The binder covered an exposed strand edge on a bacterial FAS1-like dehydratase domain-containing protein, together with a neighbouring patch of helices and loops. The starting design was a 64-residue minibinder. All structures and binding effects described here were computed, and none was measured.

Target sequence: MNDDIPDAAFKLIGVEKRREYLVTKKDIRRFAQAIGDPNPLYYDEEYAKGTRFKSIVAPPLFGQAFGFEDVPPEQLQLDGSPIEAAIPIPARKLVGGGSVFENFIRFKPGDKIIVQSKITDIYTKQGKRGRLYFIVHETCFYKQMNELAAREVTTFIKRR

Starting binder: MDFDAEVRVIQKGDGYRFEIRFKKPVEFPIPHLRPIGDDEVEVIFLDSFGEAVRVVDAPIEKED

Predicted structure:
């Protein structure tokens, strides 16, 4: 019989989005400041030269700073959620269910990153206050096109 | 923001695998890792205003 998930939403599964980002010392510093991490690895180039990395490197979850596409406010959901999670299903509130973050290679200033994301799955479960819609979103971060530096898989949950 | 999360942090060479599952759905906490010595990380969750709403310590598991 008819699924609870509209065909328009199913058509989004597997659709890849791609963009580029240039890693800078300024962005690394600001990210470290925002998370309250004073580790000199993120700020002090001379200190960083003495580490096994031989340079400043970004914090492990730095991909979060540029993993979603910037969009005008009118394209965001009513709750301020990112456009990648804006899917045509009958539910308005968006919350997080969980994530897996993998950092294989640390980002360094000067790295040109290809950010490639897609929705990999959409499914439903019956919740206490109505149907819950689960959206699985994958973002891969490549330093050259074939070198996977990081991956993030996040499960978003939409509900009434 | 009050929430419970199950976290696992596994070190793989110079990198990390971080797994988080919220016991209840939550509004977009942004997780960050701040290593504490060799065998623990501080997992910091930020709200949309950049304020820390939860801080937990988690052991670092080593991948052999």

The binder's second strand and the following loop formed backbone hydrogen bonds along target G96 to N103, while its third and fourth strands faced target I35 and L61. Each mutant was built on, and compared with, the current lead, initially the starting design.

The L33V/L46R mutant's predicted affinity stayed about level with the current lead. In the third strand, the smaller V33 still reached target L61. In the fourth, R46 only grazed target A34 and I35, where leucine had rested against I35. Neither substitution was kept.

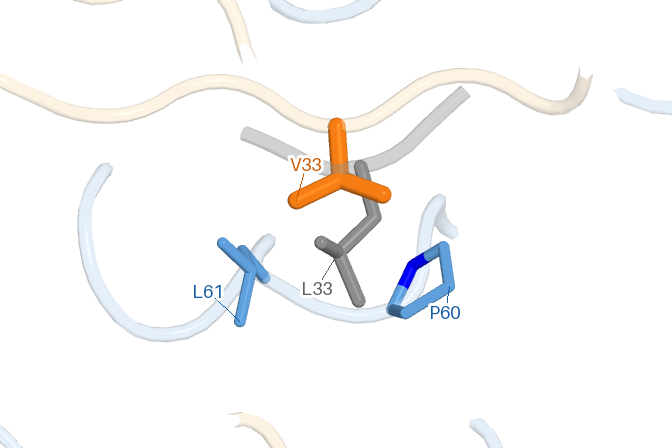
L33V near target P60 and L61, with the old side chain gray, the new one orange and target residues blue. The close-ups each come from a single predicted structure, whose polar contacts are dashed; the description keeps to bonds found in a majority of the models.

Under K12A and I44Y, predicted affinity moved downward, and no reliable binding pose emerged. K12, in the first strand, had formed a salt bridge with target E102, which alanine cannot do. I44, in the fourth, had brushed target I35, where tyrosine may have been too bulky.

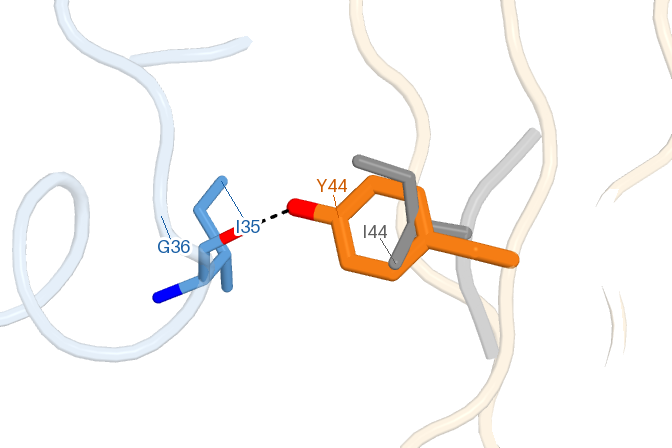
I44Y beside target I35 and G36.

Adding I20V and R34K was expected to leave binding about the same. V20 preserved the second strand's backbone hydrogen bond to target S99. K34, long and positive like arginine, kept the third strand's hydrogen bond to the target G36 backbone and its contact with D37. The lead was unchanged.

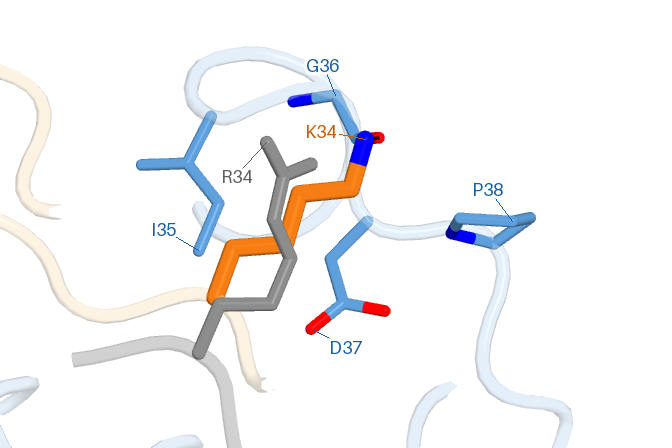
R34K with target I35, G36, D37 and P38.

The D14G/L33K mutant's computed affinity sank below the current lead, and its placement on the target was uncertain. Glycine removed the loop carboxylate that had paired with target R52, while lysine put a charge where leucine had met the nonpolar target L61. Either could have been responsible.

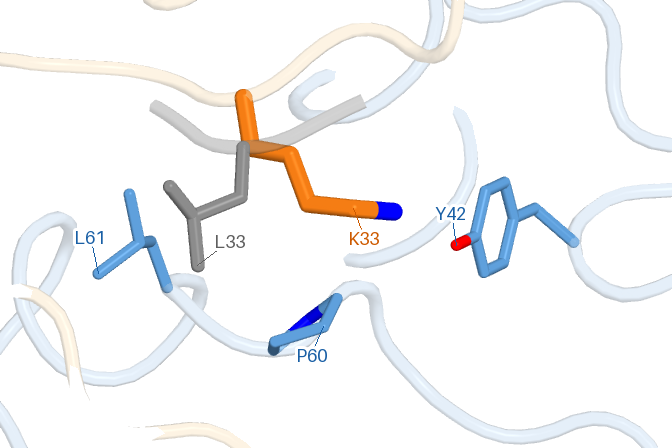
L33K near target Y42, P60 and L61.

With F22Y and L46M, modelled affinity rose, and this mutant became the current lead. Like phenylalanine, Y22 lay across target G96, G97 and G98, whose lack of side chains leaves room for a flat ring. M46 replaced leucine against target I35. The contacts were essentially unchanged and did not explain the gain.

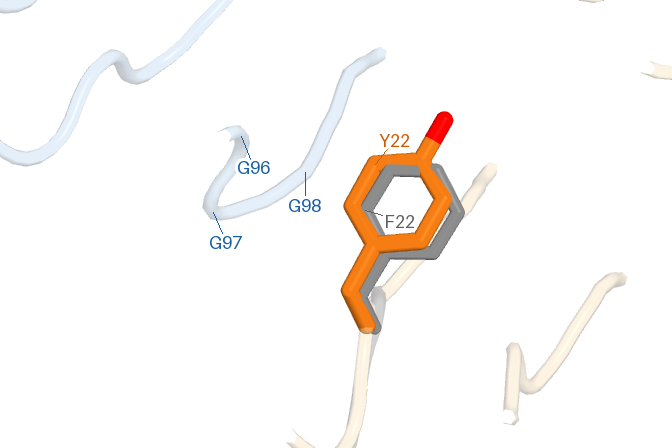
F22Y over target G96, G97 and G98.

Introducing E19L and R34A was predicted to weaken binding. L19, in the second strand, retained glutamate's contact with target V100. A34, however, lost arginine's hydrogen bonds to the backbone of target I35 and G36, and binder P31 lost its hydrogen bond to target Q64. Shortening residue 34 was the likelier cause.

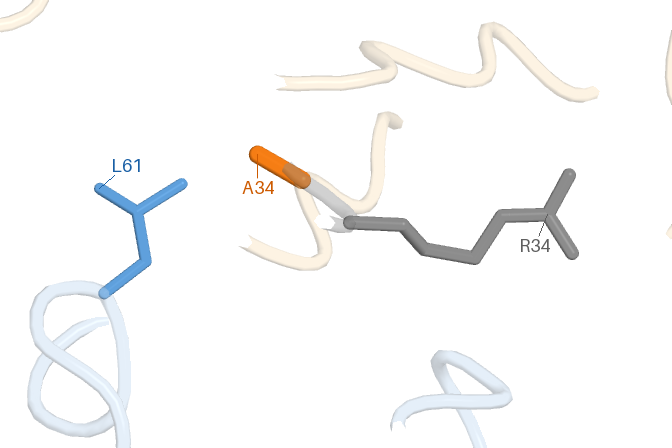
R34A near target L61, with the old binder laid onto the new pose.

The I20V/A52K mutant's predicted affinity rose above the current lead, which it replaced. V20 kept its backbone bond to target S99 and also nestled against that residue. Loop residue 52, previously without stable contact, now brushed target A34, I35 and G36. Binder R34 exchanged its hydrogen bonds to the target backbone for a salt bridge with D37, which may have helped.

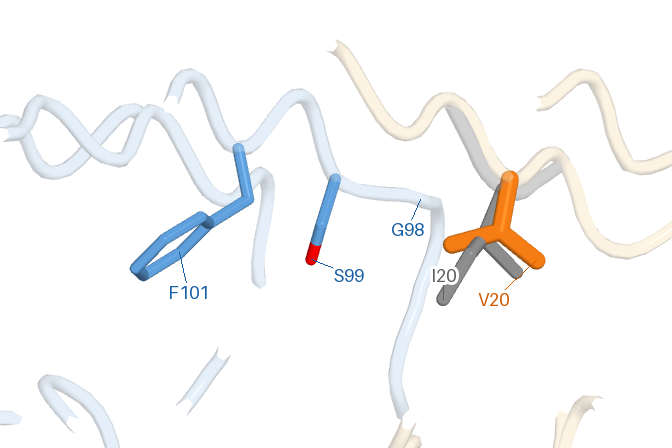
I20V beside target G98, S99 and F101.

Under Y16W and S48Q, computed affinity hardly moved. In the second strand, W16 reproduced tyrosine's contact with target P60 and its backbone bond to N103. Loop residue 48 remained peripheral, just reaching target D79. The substitutions were set aside.

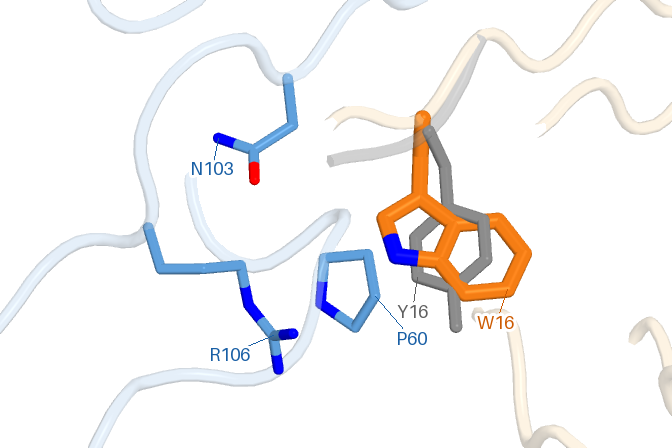
Y16W with target P60, N103 and R106.

Adding F18I and L33H was expected to make binding much weaker. I18, midway along the second strand, still touched target L61 and kept its backbone bond to F101. H33 left target P60 and L61 for F31 and I35, and binder R34 lost its salt bridge. Removing an aromatic ring and adding a polar one may together have disrupted the fit around target L61.

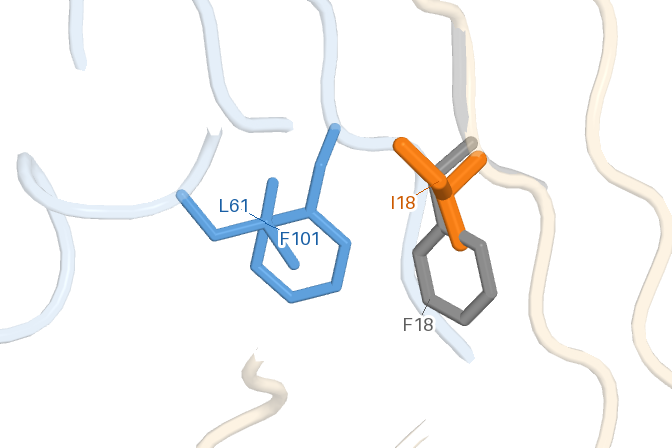
F18I beside target L61 and F101.

The F18W/K52L mutant's modelled affinity fell far below the current lead. W18 leaned on target F101 but lost L61, suggesting that the larger ring fitted poorly. L52 gave up lysine's light contact with the target, and the salt bridge from binder R34 to target D37 disappeared.

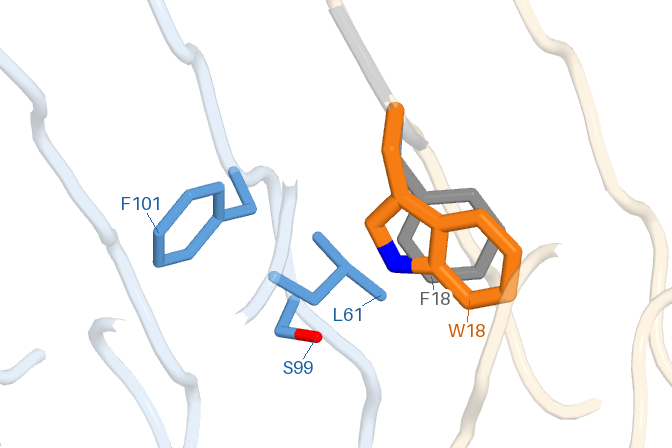
F18W with target L61, S99 and F101.

With K12E and R17F, predicted affinity declined. Both original residues had formed salt bridges with target E102. E12 made no lasting contact, and F17, in the second strand, still lay against target V100 and E102 but carried no charge. This acidic site probably preferred positive partners.

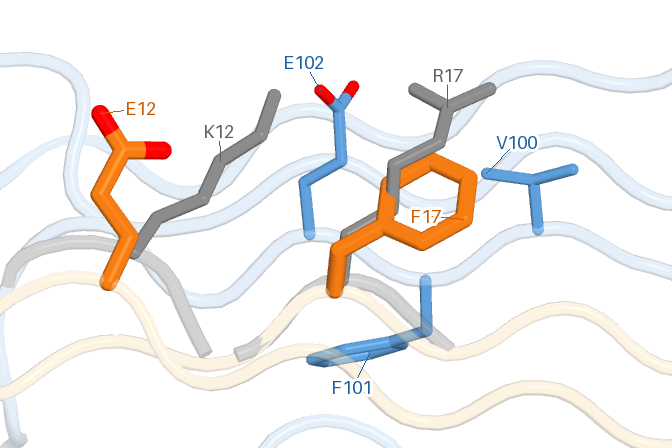
R17F and K12E near target V100, F101 and E102.

Combining Y16W with H32T was predicted to tighten binding, and the mutant became the current lead. W16 again matched tyrosine's contacts. In the third strand, histidine had rested against target F31 and I35, whereas the smaller T32 hydrogen-bonded to target Q64. Because Y16W had brought no gain alongside S48Q, threonine was the more plausible contributor, although it was not tested alone.

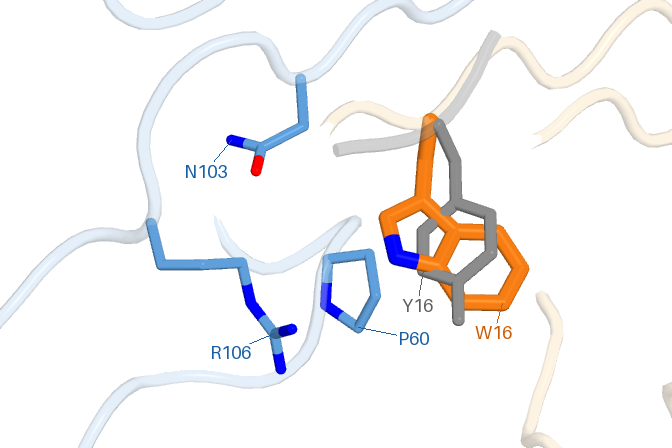
Y16W near target P60, N103 and R106.

The F18R/Y22M mutant's computed affinity dropped below the current lead. R18 gained a hydrogen bond to target S99 but placed a charge beside the nonpolar L61. M22 covered target G96 and G97 without reaching G98. Both aromatic rings may have fitted better than these flexible chains.

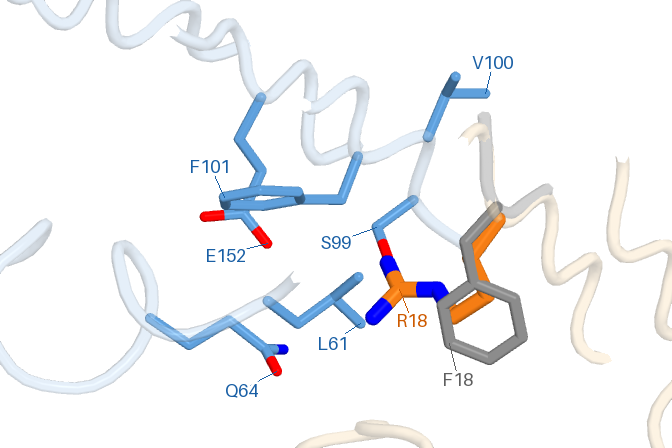
R18 of the F18R substitution among target L61, Q64, S99 and F101.

Under G15H and F18L, modelled affinity decreased. H15, in the second strand, added a hydrogen bond to target E102 and contact with F104, and L18 touched target L61 and F101. These contacts did not explain the decline, although binder T32 lost its bond to target Q64.

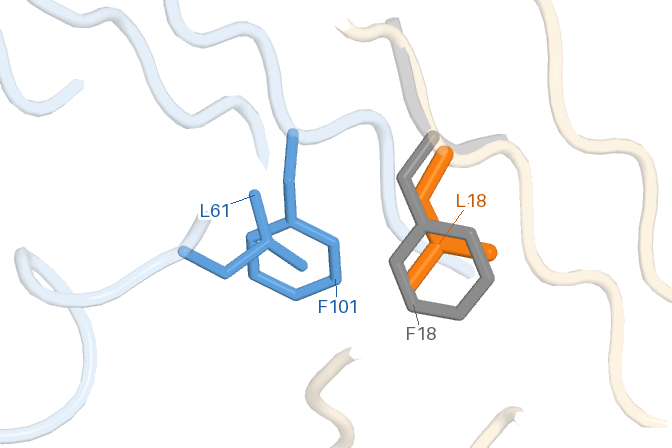
F18L beside target L61 and F101.

Adding F28Y and reverting with T32H was expected to weaken binding. In the loop, Y28 retained target L94 and F156 but lost G96 and T154. H32 returned to target I35, giving up the Q64 hydrogen bond. Binder V26 also lost its backbone bond to target G96, suggesting that this end of the strand pairing had loosened.

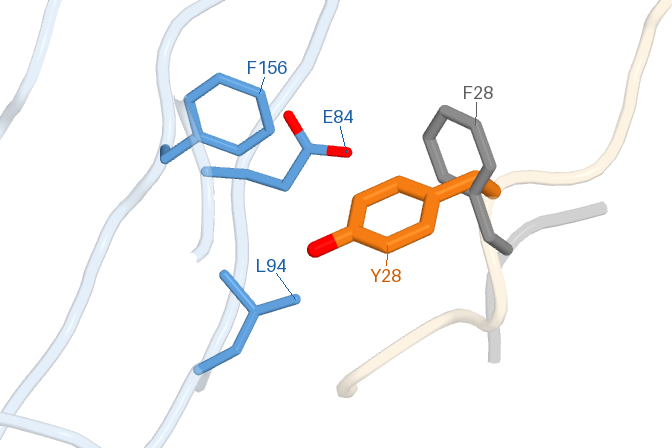
F28Y near target E84, L94 and F156, with the old binder laid onto the new pose.

The Y22I/R34P mutant's predicted affinity sank far below the current lead. I22 no longer reached target G98, and P34 touched only D37, where arginine had also spanned I35 and G36. Proline lacks a backbone NH and may have distorted the third strand, where T32 lost its bond to target Q64.

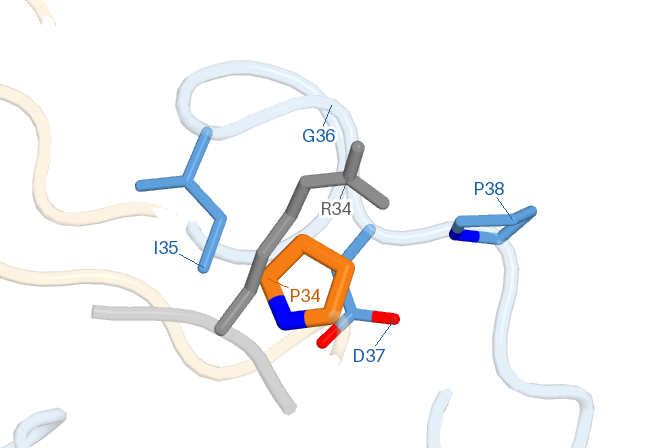
R34P with target I35, G36, D37 and P38.

The best design overall carried Y16W, I20V, F22Y, H32T, L46M and A52K. It had a confidently modelled interface and was predicted to bind far more tightly than the starting design.

Final binder: MDFDAEVRVIQKGDGWRFEVRYKKPVEFPIPTLRPIGDDEVEVIFMDSFGEKVRVVDAPIEKED

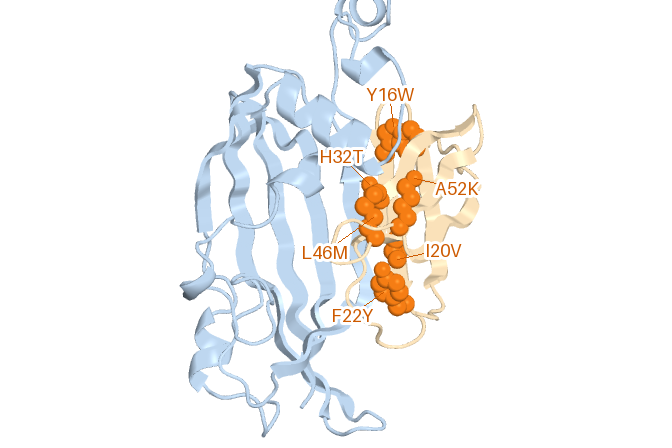
The final complex, with the target pale blue, the binder pale orange and side chains that differ from the start as orange spheres.

Substitutions were always tested in pairs, so preferences at single positions remained inferences. The predictions favored a binder that paired its backbone with the target's strand edge through positions 16, 18, 20, 22 and 26. They favored aromatic side chains along that edge: tyrosine or tryptophan at 16 against target P60, phenylalanine at 18 against L61, a ring at 22 over the glycines, and phenylalanine at 28 against L94 and F156. Nonpolar residues at 33 and 46 suited target L61 and I35, threonine at 32 suited Q64, and a long positive side chain at 34 suited the G36–D37 loop. Complementary charges were also favored, with binder D14 facing target R52, and binder K12 and R17 near target E102. Changes to avoid, according to the predictions, were replacing F18, placing charged or polar residues at 33, putting aliphatic chains at 22 or alanine or proline at 34, and removing those complementary charges.